Engineer: The target is a thioester dehydrase from Shewanella, possibly just one domain of it: MIESQLPRVLERQVEEQQVRLLLALDAGLPFFQGHFPAQPVLPGVAQLDWAIRFGCDYFGYDAEVATLEVLKFQQLMLPDTKIELLLNNQPGQNKFSFSYQLGDSRFASGRVLLAKGEH

The starting design is a 68-residue minibinder: SNYSIYMKRFLLIMKYFLKEVKENGLPKELLEEMKFNVETAEDLFKKEEEKKIWKKYKEIVEELIKKQ

Here is the predicted structure of the unmutated complex.
Amino acid sequence: MIESQLPRVLERQVEEQQVRLLLALDAGLPFFQGHFPAQPVLPGVAQLDWAIRFGCDYFGYDAEVATLEVLKFQQLMLPDTKIELLLNNQPGQNKFSFSYQLGDSRFASGRVLLAKGEH
Amino acid sequence: SNYSIYMKRFLLIMKYFLKEVKENGLPKELLEEMKFNVETAEDLFKKEEEKKIWKKYKEIVEELIKKQ
Repeated sequence: MIESQLPRVLERQVEEQQVRLLLALDAGLPFFQGHFPAQPVLPGVAQLDWAIRFGCDYFGYDAEVATLEVLKFQQLMLPDTKIELLLNNQPGQNKFSFSYQLGDSRFASGRVLLAKGEH
Repeated sequence: SNYSIYMKRFLLIMKYFLKEVKENGLPKELLEEMKFNVETAEDLFKKEEEKKIWKKYKEIVEELIKKQ
């Protein structure tokens, strides 16, 4: 059941324009269960989905994503690990950045530009 | 068309990727990471029309990697 699976949030630090979440990548998440692909890793699509869902929820964006900027995938995100999701809002520009990291390790990052809200 | 949320994210990533290749030339490592993510996301797409779109983009990514 992929569409219903956000990770457990173990810790959260919420400020007006910055959010830090410590996420548990439980092996029980559907992205890690089943037999294919042969490498049980968090797909980039899921990484992006989580960043967009959390960022839009915390920063109050309700428009569709218009585009992505500066997207990087540097290290694989594995089951039964803990990973920090850092979100930084740029409200005057209708965008926010996300970074998946732990200590000095950087796993993925990017920026999300929201479409202009209409209606 | 009524795509799942993961298909929407996939199309968004593919749009970014194709634009970067055409405009700036992506490093081979990023193309290979995108190929890996497409392959590992196969089970995320349950609708047959989504699987067809996913396979088409997978082929495009593989072709771009071969040209590097």

How does it sit?

Analyst: Every structure and binding effect here is computed rather than measured. On the binder's first helix, Tyr6, Phe10, Leu12, Ile13 and Tyr16 cover a hydrophobic target surface that includes Phe31, Val45, Leu48, Leu68 and Leu71, while Arg9 forms a salt bridge with target Asp49. The second helix reaches target Phe31, Gly44, Phe73 and Leu76.

Engineer: Binder Tyr6 rests against target Phe31, Val45 and Asp49. What does Y6D do?

Analyst: Predicted binding is far weaker, and no reliable pose emerges. A carboxylate probably suffers beside hydrophobic side chains and the target's negative Asp49.

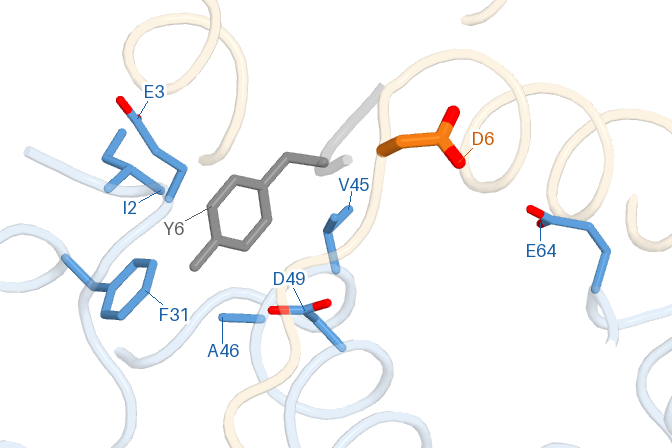
Y6D is overlaid on the earlier pose near target Phe31, Val45 and Asp49, with the old side chain gray, the new one orange and target residues blue. Here and below, any dashes link polar atoms that lie close in one sampled model; only those that persist from model to model count as bonds in the text.

Engineer: And I13M, where the isoleucine touches target Leu48 and Leu71?

Analyst: Predicted affinity is higher, making this the best design so far. Methionine keeps those contacts and adds target Gly44, Val45 and Phe73, although binder Asn37 loses its hydrogen bond to that glycine. The longer, flexible side chain likely fills this hydrophobic patch more completely.

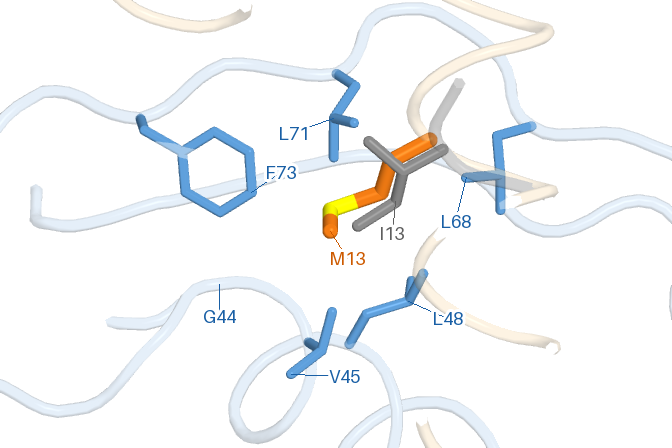
I13M is shown among target Gly44, Val45, Leu48, Leu71 and Phe73.

Engineer: Binder Phe10 now only grazes target Val45. How does F10L fare?

Analyst: Predicted binding is weaker, so phenylalanine stays. Leucine does pack against target Val45, but binder Arg9 loses target Val45 and Leu48, and binder Tyr6 loses target Asp49. Those losses may outweigh the contacts gained along the second helix.

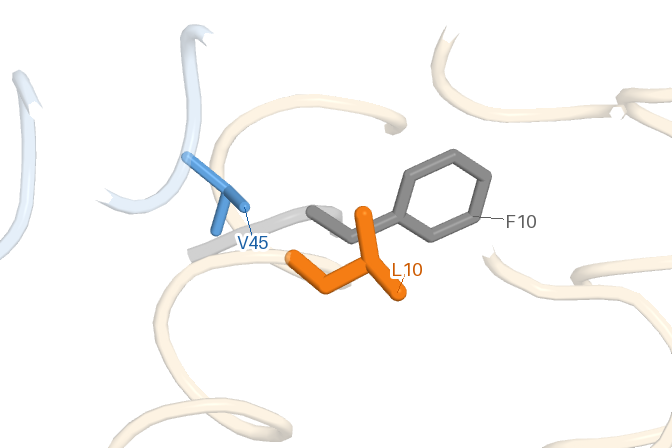
F10L is shown beside target Val45.

Engineer: What about T40Y/D43Y? Both original residues touch target His35, and the threonine also meets target Pro43.

Analyst: Predicted affinity is about the same, and neither substitution is kept. The tyrosines preserve those contacts, while binder Tyr43 adds target Ile2 and a hydrogen bond to the target's Gln33 backbone. The extra contacts bring no evident benefit.

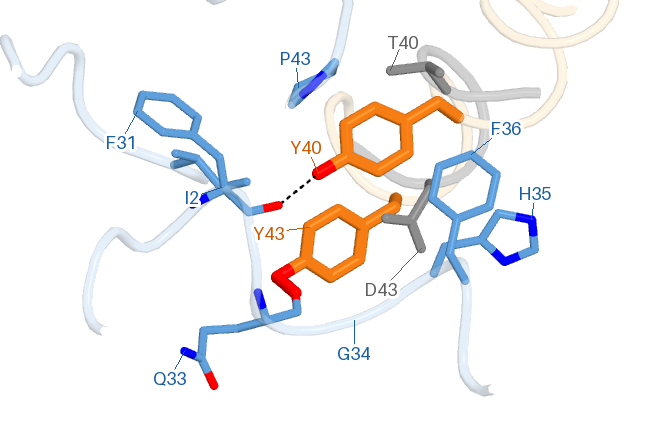
T40Y/D43Y is shown with target Ile2, Gln33, His35 and Pro43.

Engineer: Binder Arg9 pairs with target Asp49 and touches target Val45, Leu48 and Ile52, while binder Met13 fills its hydrophobic patch. What happens with R9I/M13D?

Analyst: Predicted binding is much weaker, with no dependable pose to inspect. Losing the salt bridge and burying a charge could each be costly, but this variant cannot separate them.

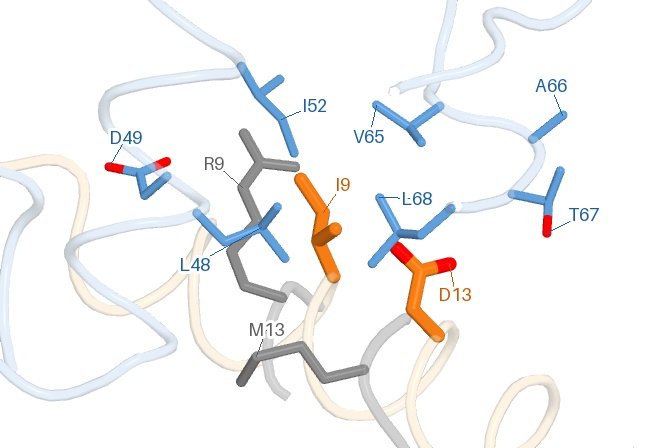
R9I/M13D is overlaid on the earlier pose near target Leu48, Asp49, Ile52 and Leu68.

Engineer: And L30K/D43E? The leucine has no consistent partner, and the aspartate touches target His35.

Analyst: Predicted binding is stronger, so both join I13M in the best design so far. Binder Lys30 hydrogen-bonds to the target's Leu71 backbone, and the glutamate stays against target His35. Binder Glu33 also gains contact with target Lys72 and a bond to the target's Phe73 backbone. Better anchoring along this strand may explain the gain, though neither substitution can be credited alone.

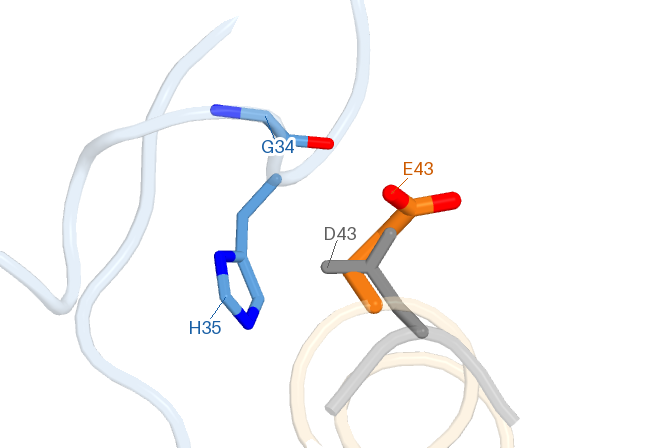
D43E is shown beside target Gly34 and His35.

Engineer: Binder Tyr16 lies along target Leu68 through Leu71 and hydrogen-bonds to the latter's backbone. What does Y16F do?

Analyst: Predicted affinity is essentially unchanged, and tyrosine stays. Phenylalanine loses the bond but covers the same stretch, suggesting that the ring matters more than the hydroxyl.

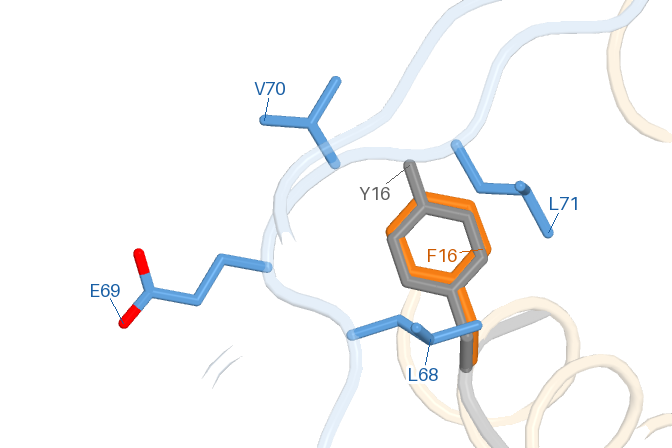
Y16F is shown along target Leu68, Glu69, Val70 and Leu71.

Engineer: What about Y16F/E43K, which also replaces the glutamate against target His35?

Analyst: That variant has lower predicted affinity. The lysine moves to target Gly34, bonding to its backbone, and other binder residues lose contacts with target His35, Lys72 and Leu76. Since Y16F alone is neutral, the charge reversal is the likelier cause, perhaps by unsettling the second helix's fit.

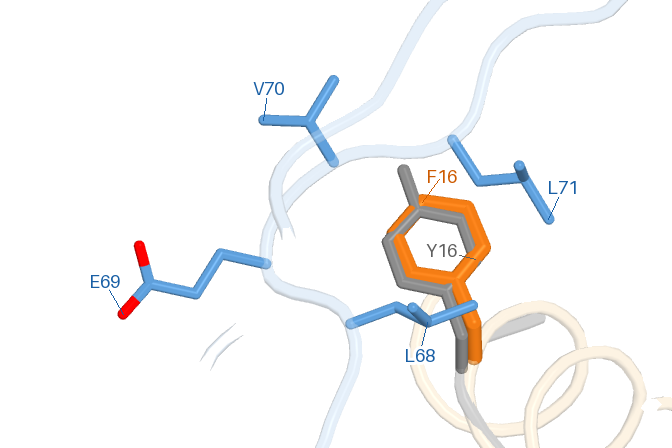
The Y16F substitution of this pair is shown with target Leu68 through Leu71.

Engineer: Binder Tyr6 now touches target Ile2, Ser4, Phe31, Val45 and Asp49 and bonds to the target's Gln5 backbone. Binder Arg9 still has its salt bridge. How does Y6L/R9L compare?

Analyst: Predicted binding is far weaker. Binder Leu6 reaches only target Phe31, and binder Leu9 touches target Asp49 and Ile52 without any charge pairing. Binder Met13, Phe17 and Lys30 all lose target Leu71. The two leucines may together shift how the binder seats.

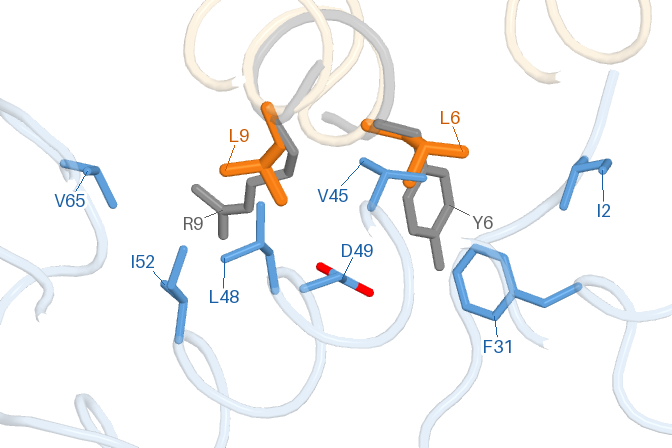
Y6L/R9L is shown with target Phe31, Val45, Asp49 and Ile52.

Engineer: And Y16R, replacing the ring that lies along target Leu68 through Leu71?

Analyst: Predicted affinity is much lower, and the binder cannot be placed with confidence. Given that phenylalanine is tolerated, this stretch seems to suit a flat hydrophobic ring better than a flexible, charged chain.

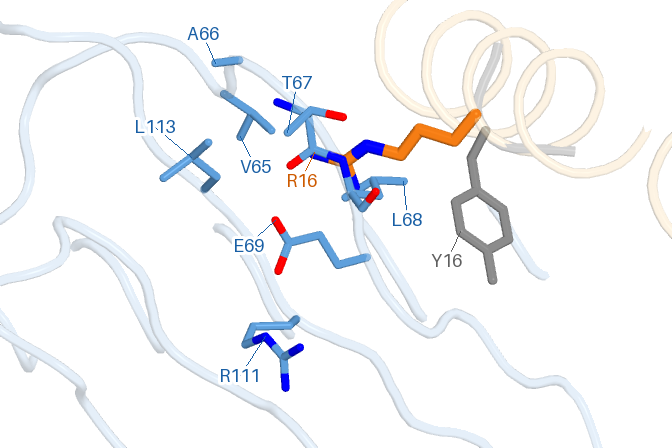
Y16R is overlaid on the earlier pose near target Leu68, Glu69 and Arg111.

Engineer: What does Y6Q do, given the tyrosine's spread from target Ile2 to Asp49?

Analyst: Predicted binding holds about level, and the substitution is not kept. Glutamine hydrogen-bonds to target Ser4 and touches target Val45. A ring appears dispensable here, which suggests that aspartate's trouble lies in its charge or short reach.

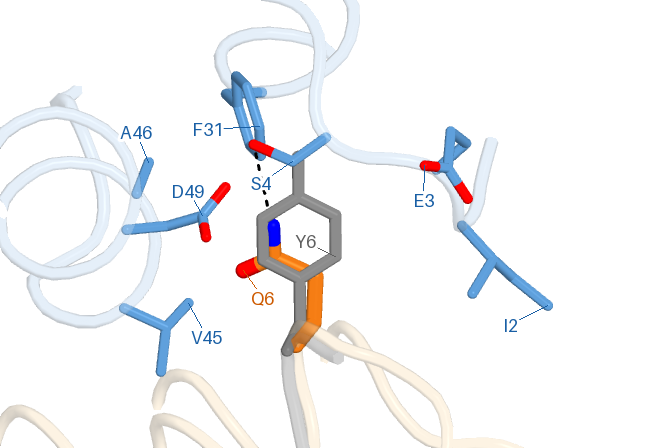
Y6Q is shown with target Ser4, Phe31, Val45 and Asp49.

Engineer: And Y6F, at the same tyrosine with its bond to target Gln5?

Analyst: There is little difference in predicted affinity, so tyrosine remains. Phenylalanine lacks that bond but retains the packing and adds target Glu3 and Ala46. The hydroxyl apparently contributes little.

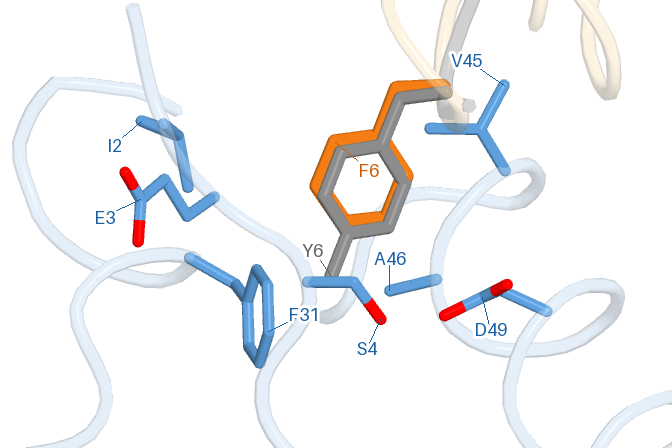
Y6F is shown with target Glu3, Phe31, Val45 and Ala46.

Engineer: Binder Thr40 touches target His35, Phe36 and Pro43, and its backbone bonds to that histidine. What about T40S?

Analyst: Predicted binding is stronger, and serine enters the best design so far. It keeps target Pro43 and hydrogen-bonds to the target's Gly44 backbone, while binder Glu42 picks up a bond to target His35. Removing a methyl group may let the helix settle more comfortably against this loop.

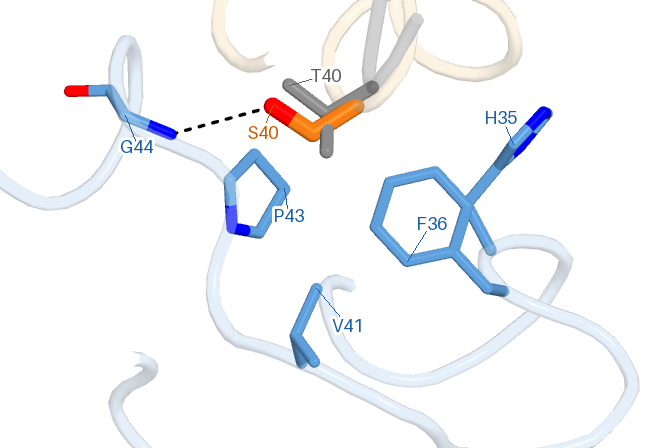
T40S is shown with target His35, Phe36, Pro43 and Gly44.

Engineer: How about R9L/K30Q? The arginine pairs with target Asp49, and the lysine bonds to the target's Leu71 backbone.

Analyst: Predicted affinity is lower. Leucine sits against target Val45, Leu48 and Asp49 without a salt bridge, and glutamine finds no lasting partner. Either lost polar link could be responsible.

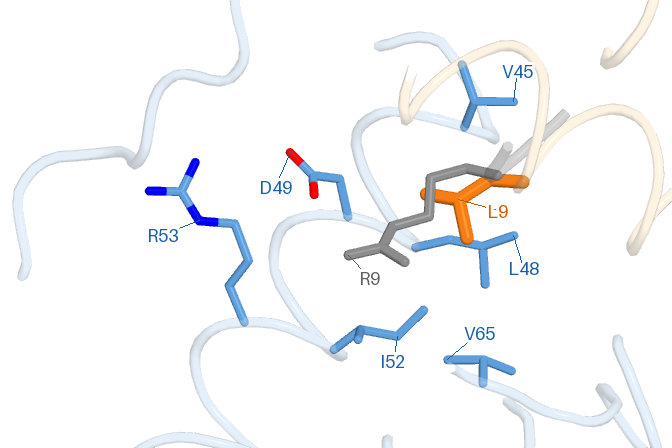
R9L is shown among target Val45, Leu48, Asp49 and Ile52.

Engineer: Binder Phe17 leans on target Phe73. What does F17Y do?

Analyst: Predicted binding is much the same, so phenylalanine stays. Tyrosine only brushes target Leu71 and Phe73, and its hydroxyl seems to find no useful partner.

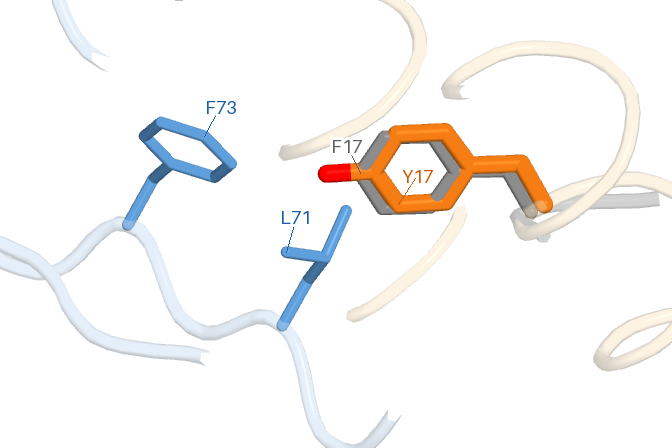
F17Y is shown beside target Leu71 and Phe73.

Engineer: And N37S/L44F? The asparagine touches target Phe73, and the leucine touches target Phe31, Pro43 and Val45.

Analyst: Predicted affinity hardly moves, and neither is kept. Serine makes only faint contact with target Phe73, while phenylalanine keeps the leucine's partners and adds target Ile2. Small gains and losses may cancel.

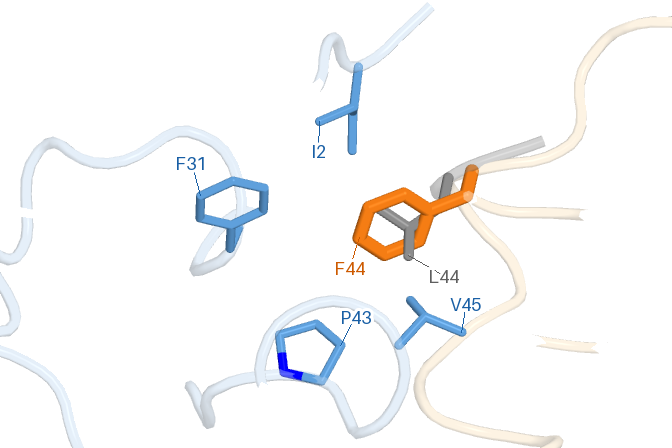
L44F is shown with target Ile2, Phe31, Pro43 and Val45.

Engineer: Which design is best overall?

Analyst: The one carrying I13M/L30K/T40S/D43E, with a confidently modelled interface and far stronger predicted binding than the start: SNYSIYMKRFLLMMKYFLKEVKENGLPKEKLEEMKFNVESAEELFKKEEEKKIWKKYKEIVEELIKKQ

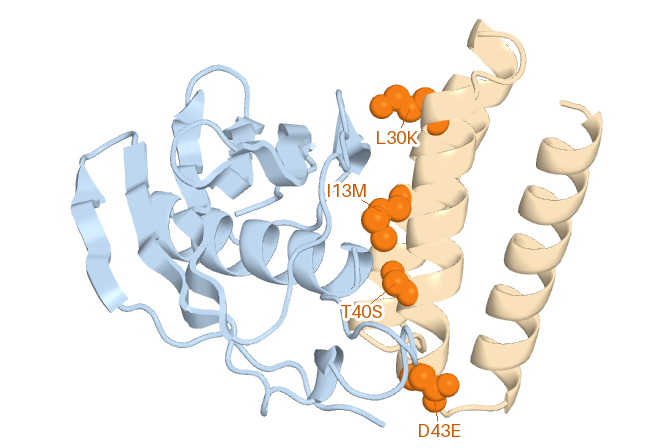
The final complex shows the target in pale blue and the binder in pale orange, with substituted side chains as orange spheres.

Engineer: What does this target want from a binder?

Analyst: On the binder's first helix, the predictions favor a flexible hydrophobic methionine at 13 against target Val45, Leu48 and Phe73, an aromatic ring at 16 along target Leu68 through Leu71, and phenylalanine over leucine at 10. Binder position 6 accepts tyrosine, phenylalanine or glutamine. Arginine at 9, opposite target Asp49, looks worth keeping, although it is only ever replaced alongside another residue.

On the second helix, they favor polar side chains that reach the target's backbone or its His35: a small serine at 40 and, as a pair, lysine at 30 with glutamate at 43. Extra aromatic bulk on this helix shows no predicted benefit. The predictions argue against aspartate at binder position 6 and arginine at 16, and, less directly, against aspartate at 13 and lysine at 43.